# Fitting a minibinder to a strand and helix of SecB

The edge of a β-sheet offers backbone hydrogen bonds that water can make just as well, so a binder must offer something more. At this site on the protein-export chaperone SecB from Enterococcaceae, that means also matching a neighbouring surface where greasy and charged side chains mingle.

Target sequence: MSEKKEARQSDLRLIKNVISESIFKVNKDIEFSDWDSEDGNDLDIKVESNFGLKKDDPATARLILSVEIFSEDFIEKNNPFYCFVEMIFFFNDKIGEYSEEEPVVRKFGLNMVSIAYPYIRAYIATLTSISGVDQIHIPAINVYSTFKQEKHEKE

Starting minibinder, 87 residues: GKVIRTFTLKGGKNKKTVAAFADNEEEAFEIAIDALLELMKAAEEEDDDLELTILIPEDPDDKEPKMIAVVTVDEDGDASLTITEEL

This is the structural model for those sequences.
């Protein structure tokens, strides 16, 4: 048992999260179940992560996570709806040691996305389930490559 | 190959787009964050933007980007990294 393992503990925490934007618009000329049943009709999903950090507070990070399904010109493109959701998340780790060269985002940025994504996924599923279109579950992002912890903890 | 182009802040007026390849999302994120931290160190003297385009092909023969990272730093040294991914 090594003393160094106790000094390397961390405790990344989600401090708070809020919806900053929620938009859902339906194309009244398209029945979603018919659209979904046709080959070649797939959801067009874009995920955006914006990390903010301050030089003098390396243990804290802000993540703005947004999901856009289709585009604002969805009617002209014959898509069944438009959806845009944006959430803001604040994280810190008061146990780990961080610096300007090693901020919390460097160590845990992808973990922050993995923690945040289920919130926005659940919100979209709920929003769409009561909207009259089918319930939409946006796919998982690739979190397996971000959790290869055996390399991060080895010395 | 994985290449990060080092940017030059002298002159300050030119946007630079640097293409870098990564084998996976973890490596792409590390490339983007390394660029961000280097920009934060340099930003005290100049007010420049850097745009990095990072390509993660799902198929080795597919050259279209699946992830785009944009890094900005203001003159106070506060920074933003934006990652856009199509699913």

The binder's fourth strand pairs with SecB residues 45–53, while its first helix lies against the target helix carrying R106 and L110. All structures and binding effects here are computed rather than measured. Each mutant is compared with the parent sequence, the best design so far. Residues belong to the binder unless marked as SecB's or the target's.

## The paired strand

If we make L81E+L87M, do we lose affinity?

Prediction: Yes, affinity falls sharply. In the parent sequence, L81 rests against SecB's F51, and L87 against its I45, V47 and P139. The mutant has no reliable binding pose. Placing a charge against an aromatic ring is a plausible cause, though neither mutation is tested alone.

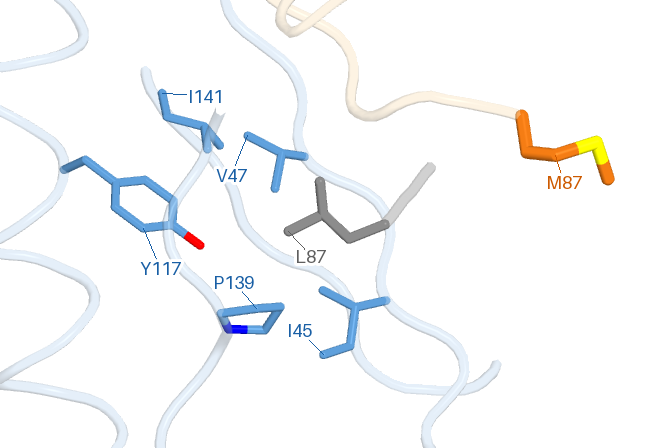
L87M, overlaid on the parent's pose near target I45, V47 and P139, with the old side chain gray, the new one orange and target residues blue. Only one of the repeated predictions is pictured each time, with dashes for its possible hydrogen bonds; the text goes by what most predictions agree on, which may be fewer bonds.

Does T82W+I83Y bind SecB more tightly than the parent sequence?

Prediction: No, binding is far weaker. T82 touches target E48 and hydrogen-bonds to target N50, while I83 pairs backbones with target S49. The mutant cannot be placed confidently, perhaps because two large rings crowd the strands.

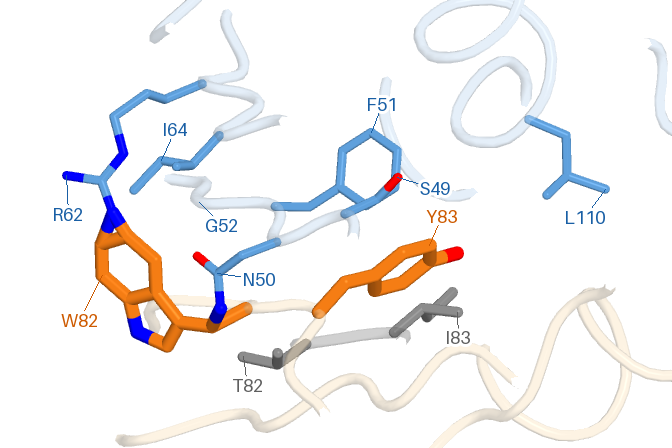
T82W+I83Y beside target S49, N50 and F51.

## The helix alongside

With I33Q+M40T+L81Y, would the complex be more or less stable?

Prediction: Much less stable. The original hydrophobic side chains contact SecB's R106, L53/K55 and F51, respectively. No convincing complex emerges with their more polar replacements, suggesting that some of this packing matters.

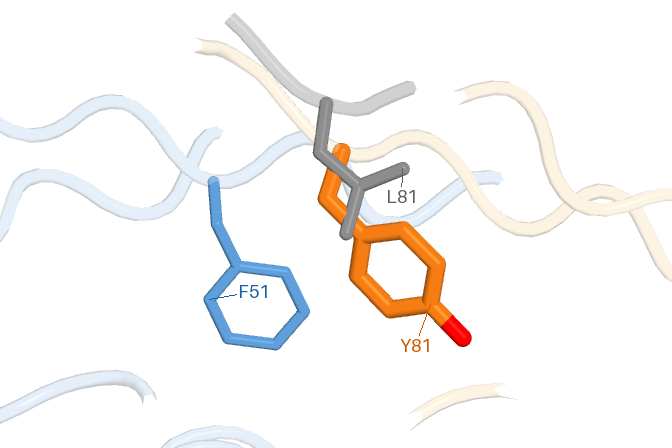
L81Y beside target F51.

Does I33P+D34E cost us affinity?

Prediction: Yes, a great deal. I33 lies against target R106, and D34 forms a salt bridge with it. The mutant's position is uncertain. Proline lacks a backbone NH and probably disrupts the helix.

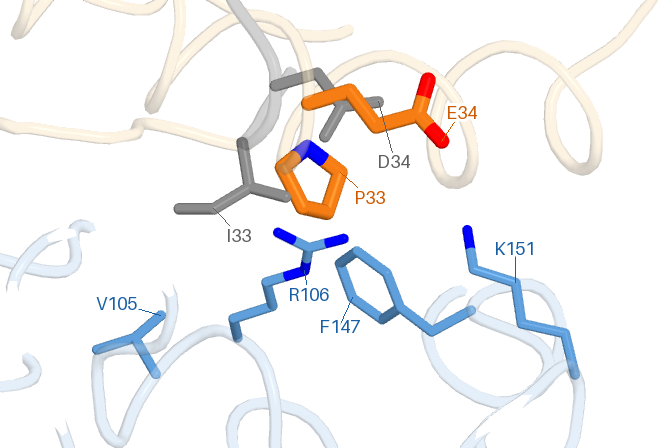
I33P+D34E near target V105 and R106.

Is E25Y+E86I a tighter binder than the parent sequence?

Prediction: Yes, much tighter. E25 only leans on target N142, whereas Y25 hydrogen-bonds to SecB's S49 and nestles against its L110, I141 and V143. F29 also gains contact with target V105. Position 86 merely grazes SecB either way, so the likelier contributor is the tyrosine, whose ring and hydroxyl suit a greasy patch with a polar rim. Both mutations carry forward.

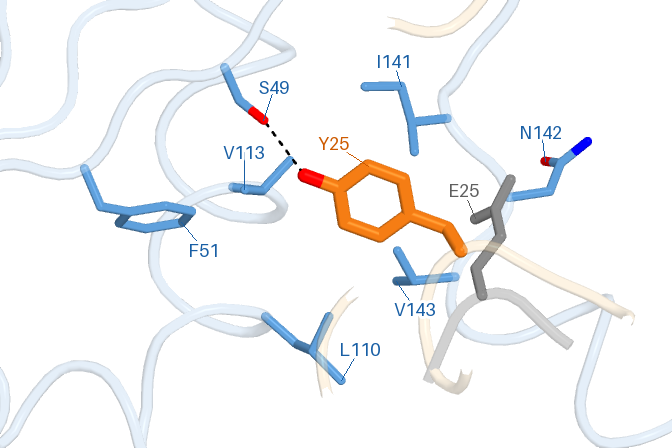
E25Y among target S49, L110, I141 and V143.

Would E26F+D76W+D78Q make the complex more or less stable?

Prediction: Less stable. F26 keeps contact with SecB's L110 and adds its Y144, but W76 finds no steady partner. Q78 loses aspartate's salt bridge to target K54 and hydrogen bond to the target K55 backbone. These losses may outweigh the added packing.

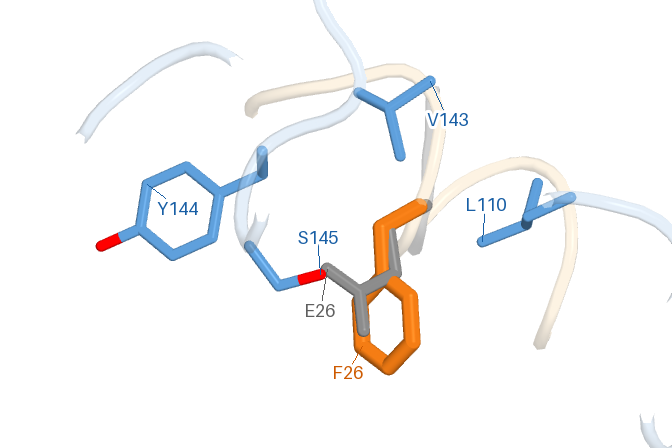
E26F near target L110 and Y144.

If we make E26V+F29H+L87W, do we lose affinity?

Prediction: Yes, affinity falls. V26 still touches target L110, but H29 loses target V105. W87 keeps its backbone bond while giving up packing against target I45 and P139. Poorer hydrophobic coverage is a likely explanation.

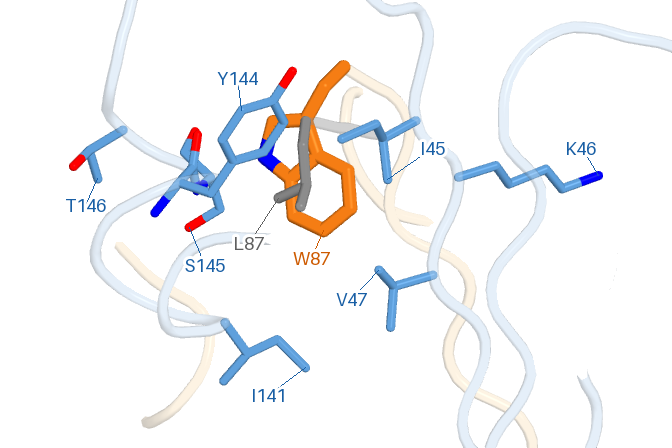
L87W beside target I45 and V47.

## Where helix and strand meet

Does Y25R+E85V bind more tightly than the parent sequence?

Prediction: No, binding is far weaker. R25 contacts SecB's V143 and F147 but loses the hydrogen bond to its S49 and the packing against its L110 and I141. V85 preserves the backbone bond to target V47, so suspicion falls on losing tyrosine.

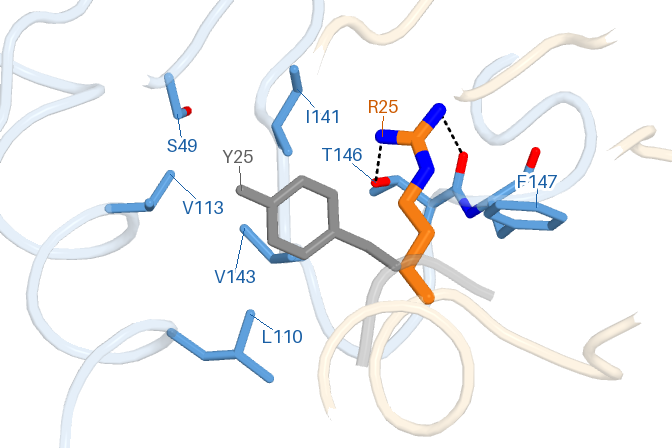
Y25R near target S49, L110, V143 and F147.

If F29R+L81W went in, would the complex be more or less stable?

Prediction: Far less stable. F29 and L81 both meet SecB's F51, and F29 also covers its V105, G109 and L110. The mutant yields no dependable pose. Charge and extra bulk probably fit this hydrophobic cluster poorly.

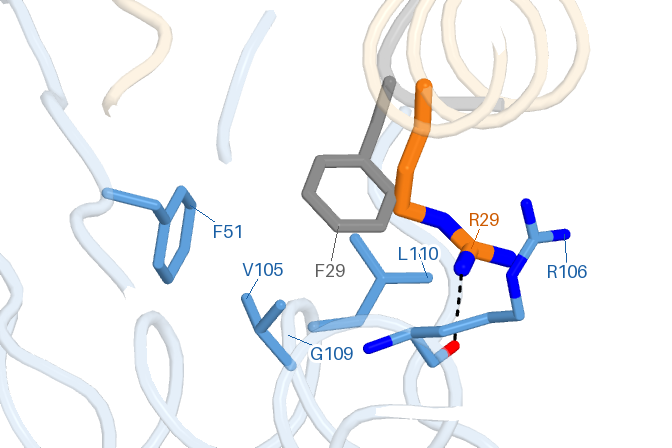
F29R among target F51, V105, G109 and L110.

Do we lose affinity with L36W+A79M+I83Q?

Prediction: Yes, heavily. W36 keeps target L53 and reaches target V105, which F29 no longer touches. Positions 79 and 83 retain their backbone pairing, though 83 loses an additional hydrogen bond to target S49. Tryptophan may crowd F29, but the three effects cannot be separated.

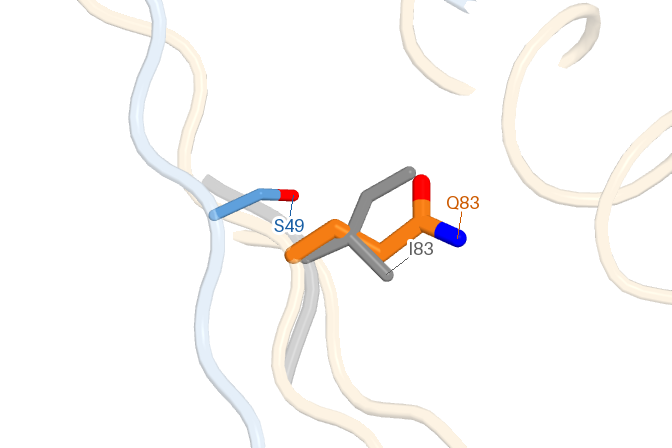
I83Q beside target S49.

## The charged rim

Does N24S+D78N+S80E tighten binding relative to the parent sequence?

Prediction: No, binding is essentially unchanged. S24 only brushes target S145. N78 loses the salt bridge to target K54 but keeps the hydrogen bond to target K55. E80 retains the bond to target N50 and adds a salt bridge to target R62, possibly compensating. The parent sequence stays.

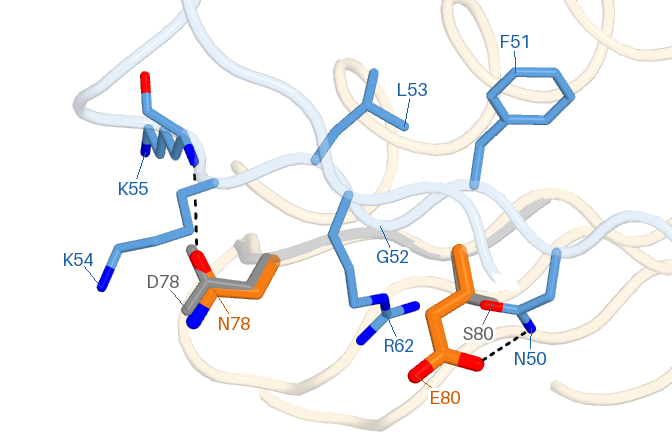
D78N+S80E near target N50, K54, K55 and R62.

Would M40R+E58Q+E85Q leave the complex more or less stable?

Prediction: More stable. M40 hardly reaches target K55, while R40 hydrogen-bonds to the backbone of target E100. Position 58 has no steady contact, and position 85 keeps its backbone bond to target V47. The new bond may help, as may shedding negative charge against an acidic target. All three mutations carry forward.

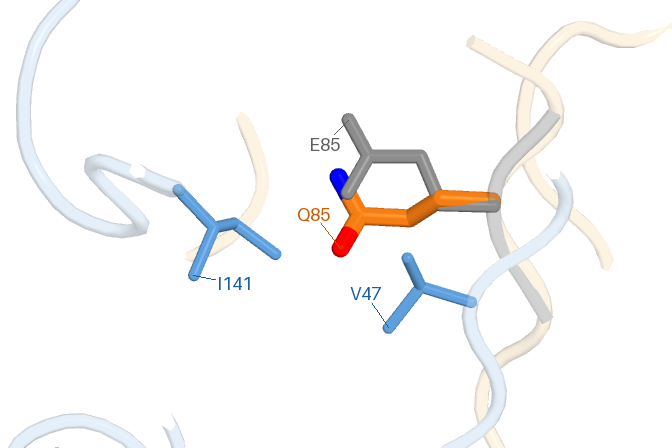
E85Q near target V47 and I141.

## Across the helix face and strand

If we make F29Y+D78Y, does affinity drop?

Prediction: Yes, steeply. Y29 trades packing against target V105 for a hydrogen bond to its backbone. Y78 still touches target K54 but loses aspartate's salt bridge and hydrogen bond. Burying a hydroxyl may cost more than its bond repays, though either mutation could be responsible.

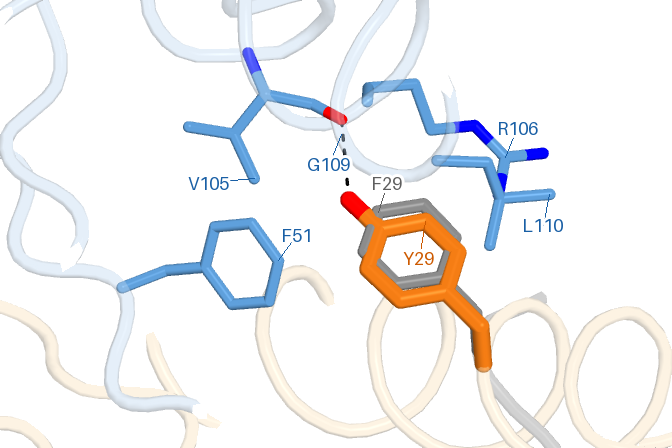
F29Y among target F51, V105, G109 and L110.

Does F7E+E44K+I83L hold SecB more tightly than the parent sequence?

Prediction: No, about equally. E44 pairs with target K55 while sitting near like-charged target E100. K44 reverses those relationships, plausibly an even trade. L83 keeps the backbone bond to target S49, and position 7 has no lasting contact. None of these mutations is kept.

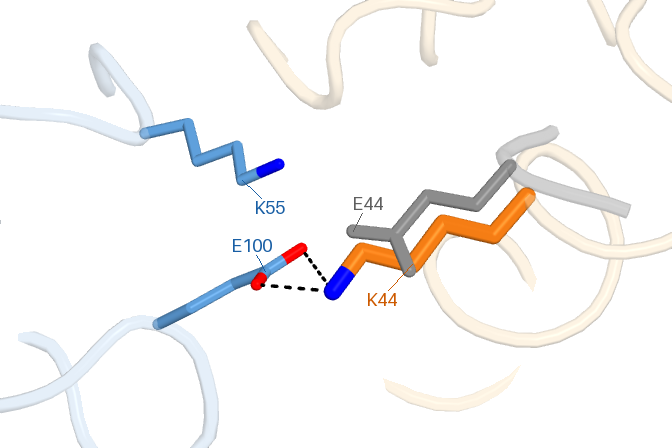
E44K with target K55 and E100.

With F29P+T84D, is the complex more or less stable?

Prediction: Much less stable. P29 loses all of phenylalanine's contacts, and Y25 lets go of target S49 and L110, consistent with a distorted helix. D84 replaces a hydrogen bond to target E48 with likely charge repulsion.

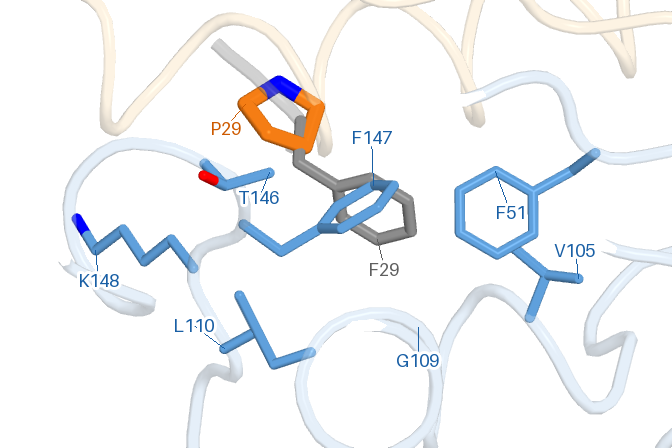
F29P near target F51, V105, G109 and L110.

Does S80E+I86E cost affinity?

Prediction: No, affinity is kept. Position 80 still hydrogen-bonds to target N50, and position 86 still lies against target K46. The parent sequence stays. Restoring E86 without apparent cost supports Y25 as the source of the earlier gain.

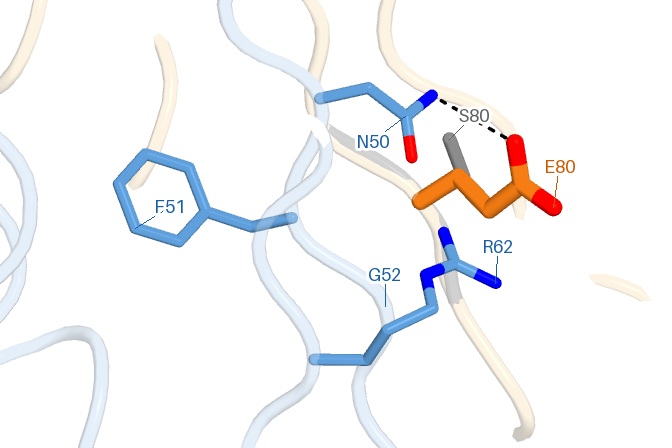
S80E near target N50 and R62.

## What SecB wants from a binder

The best design carries E25Y+M40R+E58Q+E85Q+E86I and is predicted to bind far better than the start.

Final sequence: GKVIRTFTLKGGKNKKTVAAFADNYEEAFEIAIDALLELRKAAEEEDDDLELTILIPQDPDDKEPKMIAVVTVDEDGDASLTITQIL

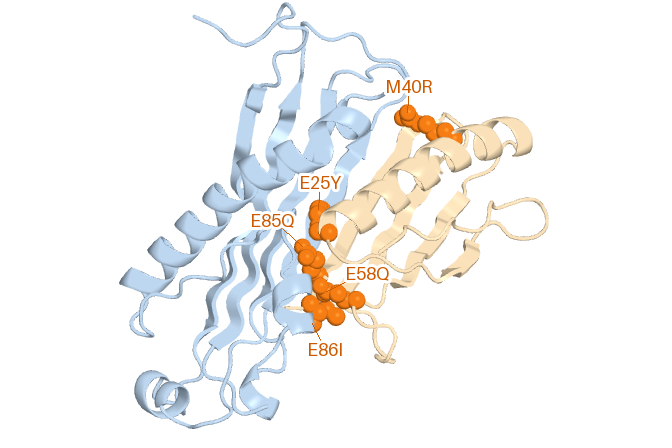
The final complex, with SecB pale blue, the binder pale orange and side chains that differ from the start as orange spheres.

The predictions favor a strand paired through the backbones of binder positions 79, 81, 83, 85 and 87, beside a closely fitted hydrophobic cluster. That cluster has phenylalanine at 29 and leucine at 81 against target F51, plus tyrosine at 25 to combine packing with a hydrogen bond to target S49. Leucine at 87 covers the strand's end, while I33 and D34 engage target R106.

At the rim, they favor arginine at 40, in company with glutamines at 58 and 85, and a short hydrogen-bonding side chain at 78. Positions 44, 80 and 86 appear tolerant of charge changes.

They disfavor proline in the helix, charge or added polarity at 29 and 81, and large rings at 81–83. Because every mutant combines mutations, these single-position preferences remain inferences.